Tuning a minibinder against a MerR family regulator

The target is a MerR family transcriptional regulator from Hyphomicrobiales, possibly one domain of it: MLTIGELAKATGTNVSTIRYWEQTGLLAPSGRSEGNQRRYTEDEQDRLAFIRHARDLGLSVDAIRDLIDLSHRPDMPDTEADRIASEQLAEIREKIDRLKKLENELVQMSTRRVPLDGNKSRVIQALARFERPSTETE

The starting minibinder has 73 residues: GVEGIEKLEYANDAQAEELIRAAAELFDQGELERAHKVAQRLVDVMARQGFMPDELFDRAIELLDNVQTRMAQ

Co-folded model of the target and the binder:
């Protein structure tokens, strides 16, 4: 079992970041330390690695929490687990489709030898759809 | 600026970096309540929007942790 400092070293994660993930509920120590120190196992190391990869892929904290619950609830029925995984897969496929549309726009610009600034509004508009939080409906 | 931080809903990398710097300056000046308000809102927005460089997110979290630690003493 590891202390929080040892976990930080083992994972390359700042102690402050580990505390933040605990505050959000994504990480829970296995600790039953008699001396007020929280203790961590290899499961918490694996969870931190998963959180890092998911964030790098652009998943929100809520999506990460859902996937963690899916993976670490031993009593969850397989049908419910499949449903949650299918929902996350659909979201990922939608992101992939949007990136494919952006890829097609960039290929058209390169193939037609149109200067990028001549079509910047279309590219910027496509990117804004992936990053814009202010549009309530779509 | 740090004014109207309550209205922040999205931060790109440059905005996040400016807000980290502004909150760190407030922290250094001893304006802990204002530093906390900025750092906390920024971290919450960065976490919710999801797509964020790990280094920048970790810097914002470390600042928030430092501010909270100072306020608790």
């Amino acid at each position: 079992m590891l202390t929080i400092g040892e976990l930080a070293k083992a994972t390359g994660t700042n102690v402050s970041t580990i505390r933040y993930w605990e505050q959000t509920g994504l990480l829970a120590p296995s600790g039953r330390s008699e001396g007020n120190q929280r203790r961590y196992t290899e499961d918490e190391q694996d969870r931190l690695a998963f959180i890092r990869h998911a964030r790098d892929l652009g998943l929100s904290v809520d999506a990460i929490r859902d996937l963690i619950d899916l993976s670490h609830r031993p009593d969850m029925p397989d049908t419910e687990a499949d449903r949650i995984a299918s929902e996350q897969l659909a979201e990922i496929r939608e992101k992939i489709d949007r990136l494919k549309k952006l890829e097609n726009e960039l290929v058209q610009m390169s193939t037609r030898r149109v200067p990028l600034d001549g079509n910047k509004s279309r590219v910027i508009q496509a990117l804004a759809r992936f990053e814009r939080p202010s549009t309530e409906t779509e | 600026g740090v004014e109207g931080i309550e209205k922040l809903e999205y931060a790109n990398d440059a905005q996040a970096e400016e807000l980290i710097r502004a909150a760190a300056e407030l922290f250094d000046q001893g304006e802990l309540e204002r530093a906390h308000k900025v750092a906390q809102r920024l971290v919450d927005v960065m976490a919710r929007q999801g797509f964020m460089p790990d280094e920048l997110f970790d810097r914002a979290i470390e600042l928030l942790d430092n501010v909270q630690t100072r306020m608790a003493q």

The site is mostly helical, taking in the target's S16 to Q23 stretch, the region from R52 to D62 with its loop at G58, and nearby K95 and R98. Helix 3 of the starting binder lies across it, with F57 and I61 against target Y20 and acidic residues on either side. Binder V43, on helix 2, also meets Y20, while F51 in the connecting loop rests on target G58.

All structures and binding outcomes here are predicted by computer, not measured. Each round makes substitutions in the parent sequence, meaning the best design so far.

1. What happens with Y to F at position 10 and F to V at position 57? Result: predicted binding is much weaker. Binder Y10, in a loop, only grazes target E131, whereas F57 sits against target Y20, W21 and R55. The variant has no reliable pose. Valine may be too short to fill that space, though this round cannot separate the two substitutions.

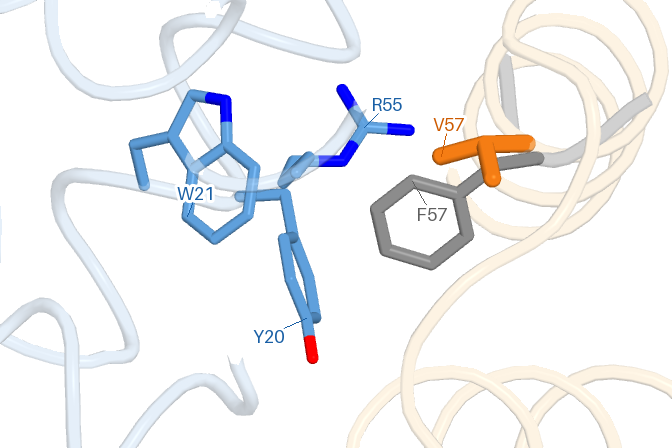
F to V at position 57, overlaid on the parent pose, with the old side chain in gray, the new in orange and target Y20, W21 and R55 in blue. Throughout, dashed lines are the polar contacts of just the one model drawn; a bond that most other predictions lack is treated as absent in the text.

2. How does the binder fare with A to F at position 47 and I to Y at position 61? Result: predicted binding is reduced. Binder A47, on helix 2, lies just within reach of target Y20, S60 and V61, and I61 rests on target S16, T17 and Y20. No dependable pose emerges, perhaps because the new rings crowd the interface.

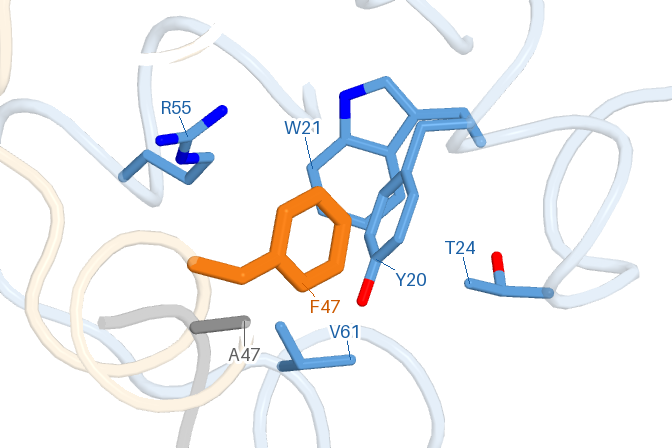
A to F at position 47, with target Y20, W21, R55 and V61.

3. What does F to V at position 57 do alone? Result: it is predicted to impair binding. Without the ring that meets target Y20, W21 and R55, the binder cannot be placed with confidence. The penalty is smaller than in round 1, suggesting that the position 10 substitution adds a cost there, which the contacts do not explain.

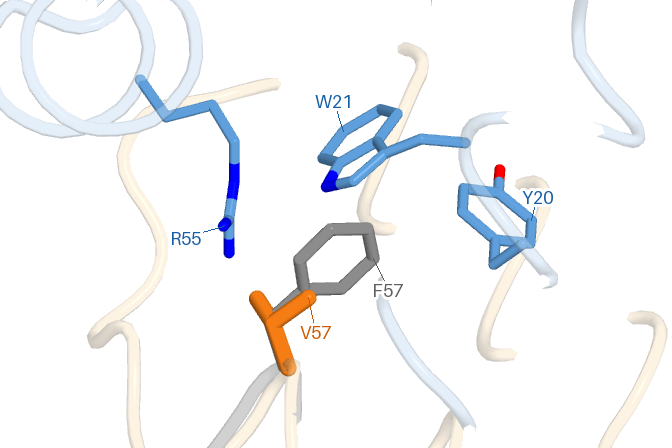
F to V at position 57, overlaid on the parent pose beside target Y20, W21 and R55.

4. What about D to T at position 54, on helix 3? Result: predicted binding is greatly improved. A salt bridge with target R55 gives way to a hydrogen bond with target D56, and R55 gains hydrogen bonds to the binder backbone at A47 and Q49. Removing a negative charge near D56 plausibly eases repulsion. This variant becomes the parent sequence.

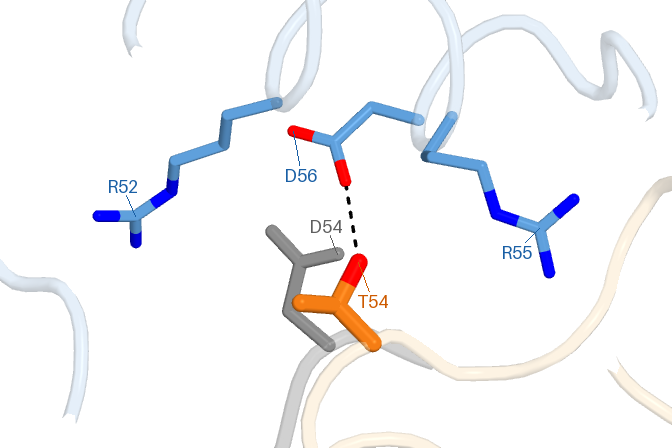
D to T at position 54, with target R52, R55 and D56.

5. What follows from I to M at position 61 and Q to M at position 68? Result: the variant is expected to be a much weaker binder. Both positions lie on helix 3, where I61 covers target S16, T17 and Y20 and Q68 merely brushes target Q23. Losing isoleucine's compact, branched shape is the likelier cause, but there is no trustworthy pose to check.

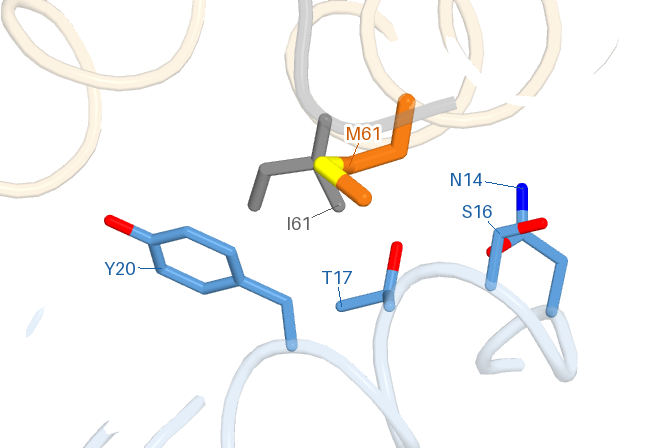
I to M at position 61, with target N14, S16, T17 and Y20.

6. How do F to E at position 57 and I to E at position 61 compare with the parent sequence? Result: predicted binding is sharply reduced. Two hydrophobic side chains that meet target Y20 become acids, and no convincing complex forms. Burying charges against an aromatic surface is probably costly.

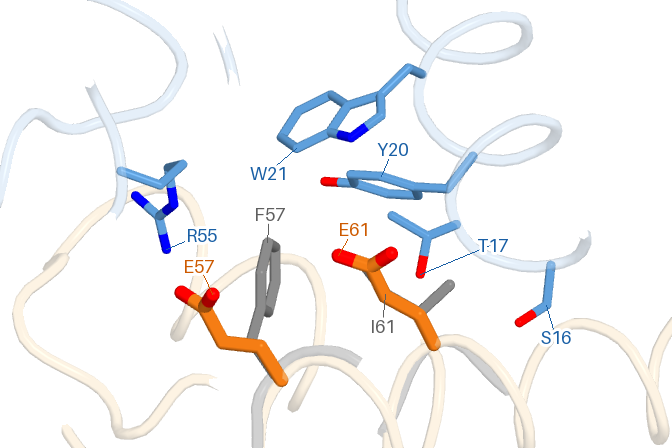
F to E at position 57 and I to E at position 61, overlaid on the parent pose near target T17, Y20, W21 and R55.

7. What is the effect of A to N at position 47? Result: predicted binding is far weaker. In the parent sequence, A47 nestles against target V61, and its backbone hydrogen bonds to target R55 and the V61 backbone. Asparagine leaves the pose uncertain, suggesting that a larger, polar group fits poorly at such close range.

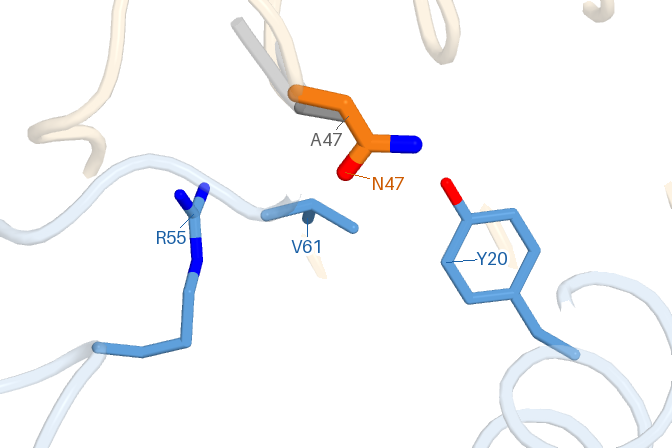
A to N at position 47, overlaid on the parent pose with target Y20, R55 and V61.

8. What comes of F to W at position 51 and I to W at position 61? Result: the pair is predicted to impair binding severely. Binder F51 lies on target G58, and I61 on target S16, T17 and Y20. Tryptophan may be too bulky at either spot, though the variant gives no reliable pose to show which.

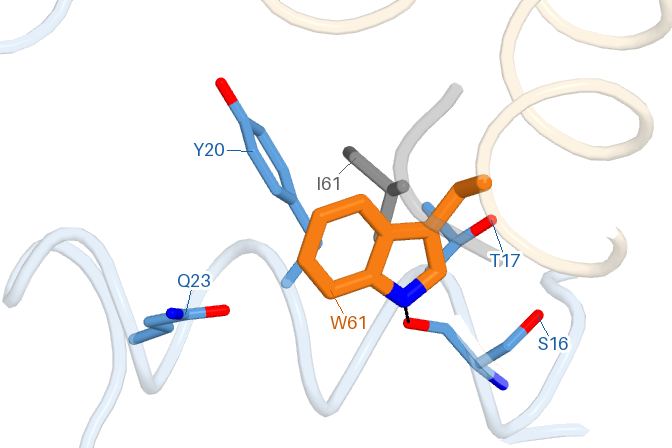
I to W at position 61, with target S16, T17, Y20 and Q23.

9. And M to W at position 46 with F to H at position 51? Result: predicted binding is greatly reduced. Binder M46, on helix 2, bonds to target R55 through its backbone, while F51 covers target G58. The variant's placement is unresolved. A large ring at position 46 could disturb the backbone's approach, but the histidine may also contribute.

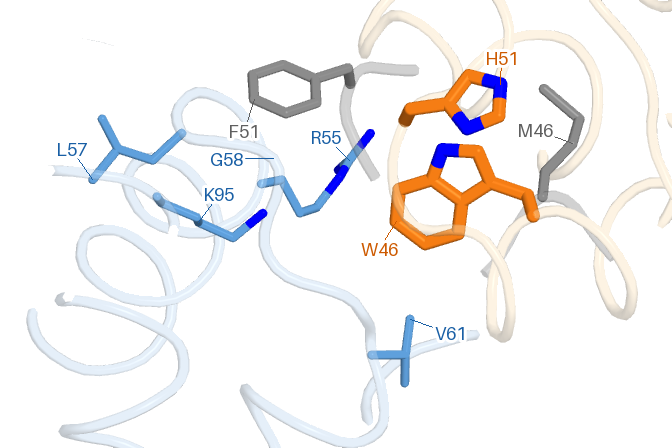
M to W at position 46 and F to H at position 51, with target R55, G58, V61 and K95.

10. What do G to S at position 50 and F to D at position 51 do in the loop? Result: predicted binding is stronger. Binder D51 forms salt bridges with target K95 and R98 and a backbone-to-backbone hydrogen bond with target G58, while S50 makes only glancing contact. Binder F57 gains contact with target V61, although positions 46, 47 and 49 lose their backbone bonds to target R55. Charge pairing may outweigh that loss, but neither substitution is tested alone. Both enter the parent sequence.

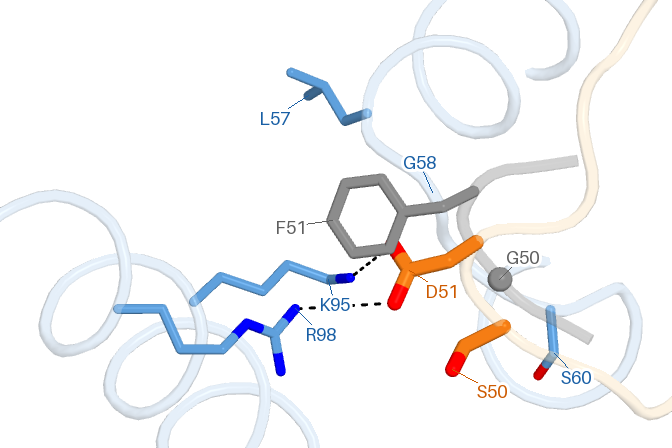
G to S at position 50 and F to D at position 51, with target G58, S60, K95 and R98.

11. What about A to M at position 47 and D to E at position 58? Result: this is expected to be a far weaker binder. M47 keeps its contacts with target V61 and reaches target Y20, which binder F57 leaves for target W21. On helix 3, E58 loses aspartate's hydrogen bond to target T17 and moves its salt bridge from target R55 to R52. The longer side chains seem to upset the fit, despite a new hydrogen bond from binder D65 to target S16.

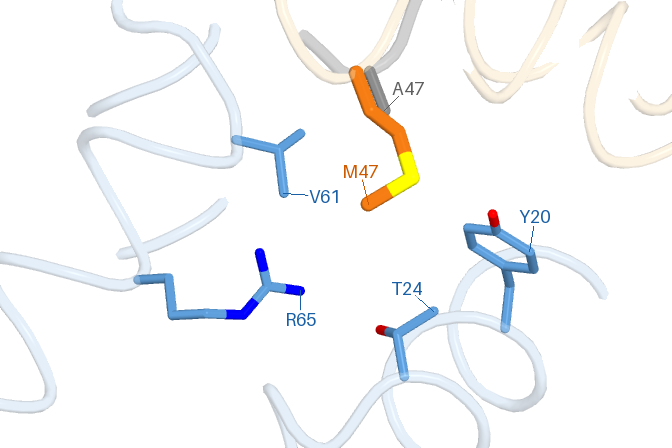
A to M at position 47, with target Y20, T24, V61 and R65.

12. How does the design respond to D to F at position 51 and F to Q at position 57? Result: predicted binding is essentially unchanged. F51 gives up the salt bridges but keeps the backbone bond and leans on target G58 and K95. Q57 trades contact with target Y20 and V61 for a hydrogen bond to target R55. Gains and losses may cancel, and the parent sequence stays as it is.

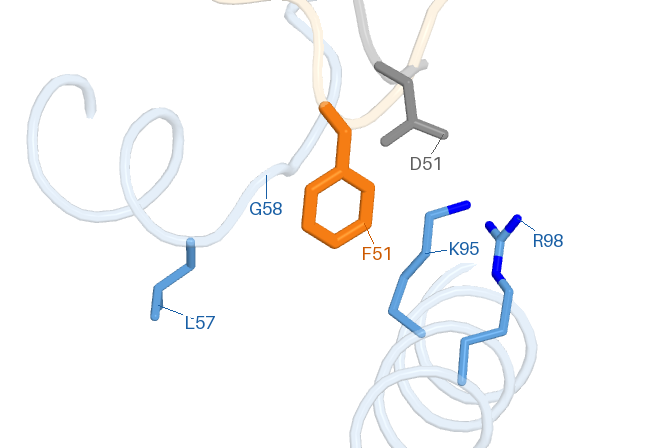
D to F at position 51, with target L57, G58, K95 and R98.

13. What happens with T to I at position 54 and F to M at position 57? Result: predicted binding is improved. I54 replaces the hydrogen bond to target D56 with packing across target R52, R55 and D56, plausibly against the carbon portions of those side chains. M57 keeps contact with target V61 but not Y20, and binder E62 now meets target S16. The credit cannot be divided, and both substitutions join the parent sequence.

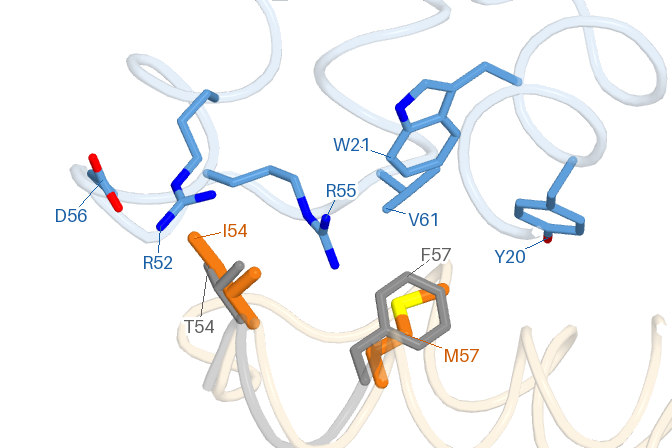
T to I at position 54 and F to M at position 57, with target Y20, R52, R55, D56 and V61.

14. What follows from V to M at position 43 and M to D at position 57? Result: predicted binding is much weaker. In the parent sequence, V43 touches target Y20 and M57 touches target V61. The variant has no credible pose. As in round 6, an acid at position 57 may be hard to bury, though methionine could also crowd position 43.

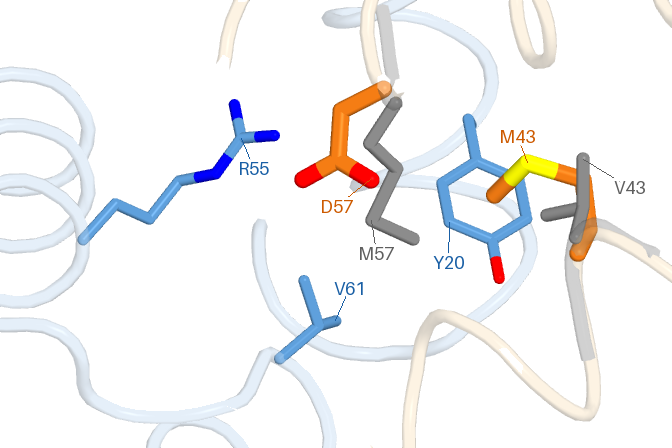
V to M at position 43 and M to D at position 57, overlaid on the parent pose with target Y20, R55 and V61.

15. How do I to V at position 54 and I to P at position 61 fare? Result: they are predicted to impair binding heavily. I54 spans target R52, R55 and D56, and I61 sits on target S16 and Y20. Valine shortens the first side chain, while proline probably distorts helix 3. The binder can no longer be placed reliably.

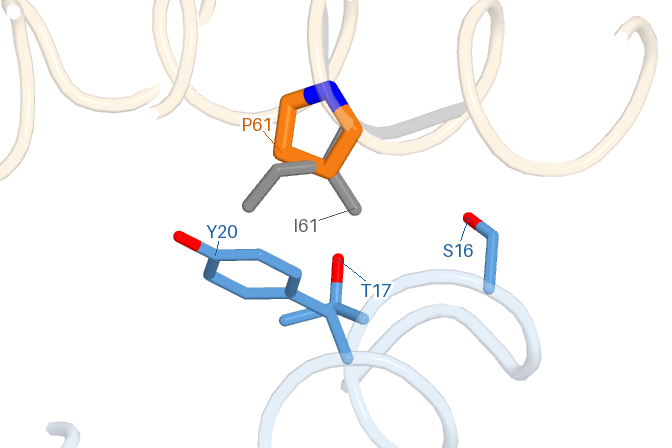
I to P at position 61, overlaid on the parent pose with target S16, T17 and Y20.

16. What if D to P at position 51 accompanies I to V at position 54? Result: predicted binding is greatly reduced. Proline has neither a charge nor a backbone NH, and position 51 loses its salt bridges and its bond to target G58. V54 reaches only target R55. The pose shifts, breaking the backbone bond from binder A47 to target D62 and the packing of binder M57 and D58 on target V61 and T17, respectively.

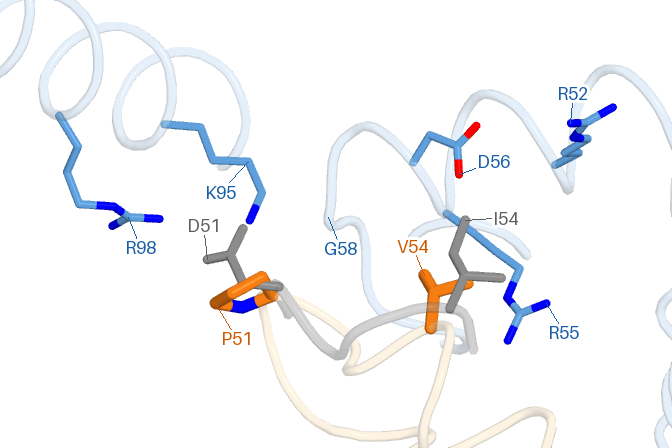
D to P at position 51 and I to V at position 54, with target R55, G58, K95 and R98.

17. What do E to M at position 62 and D to A at position 65 do? Result: predicted binding is weaker. Both helix 3 acids rest on target S16, and D65 also pairs with target R19. Their replacements hardly reach the target, so the lost packing and salt bridge probably account for the drop.

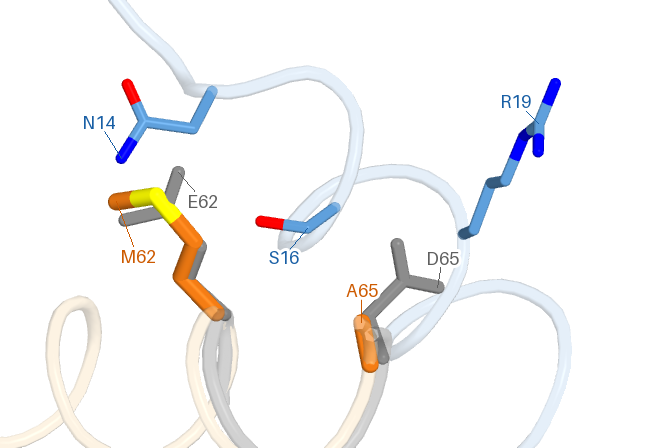
E to M at position 62 and D to A at position 65, with target N14, S16 and R19.

The best design overall comes from round 13, carries S50, D51, I54 and M57, and is predicted to bind far more strongly than the start: GVEGIEKLEYANDAQAEELIRAAAELFDQGELERAHKVAQRLVDVMARQSDMPIELMDRAIELLDNVQTRMAQ

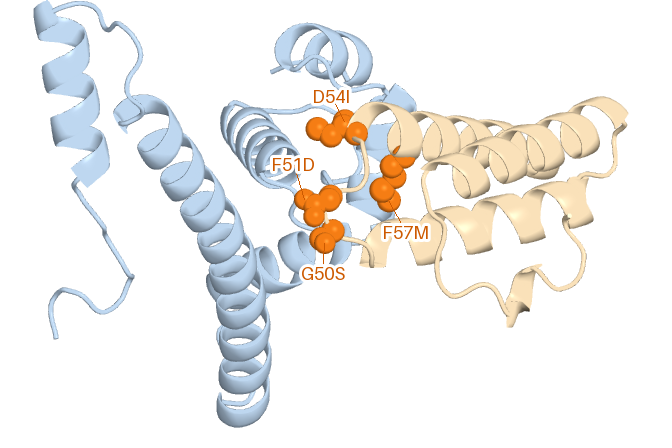
The final complex, with the target in pale blue, the binder in pale orange and side chains that differ from the start as orange spheres.

Against this target, the predictions favor a hydrophobic center bordered by acids. Binder V43 and I61 cover target Y20, and a small alanine at position 47 lets the backbone bond to target V61 and D62. At position 54, threonine is preferred to aspartate, and isoleucine serves in the best design. Position 57 appears to suit a sizeable uncharged side chain, whether methionine, phenylalanine or glutamine. Around the edge, binder D51 pairs with target K95 and R98, binder D58 with target T17 and R55, and binder D65 with target R19, although phenylalanine is also workable at position 51.

The predictions disfavor asparagine at position 47 and valine at position 57, each tested alone. With less certainty, since the evidence comes from paired substitutions, they also argue against bulk at position 47, acids at position 57, proline at position 51, removing the acids at positions 62 and 65, and every tested replacement for I61.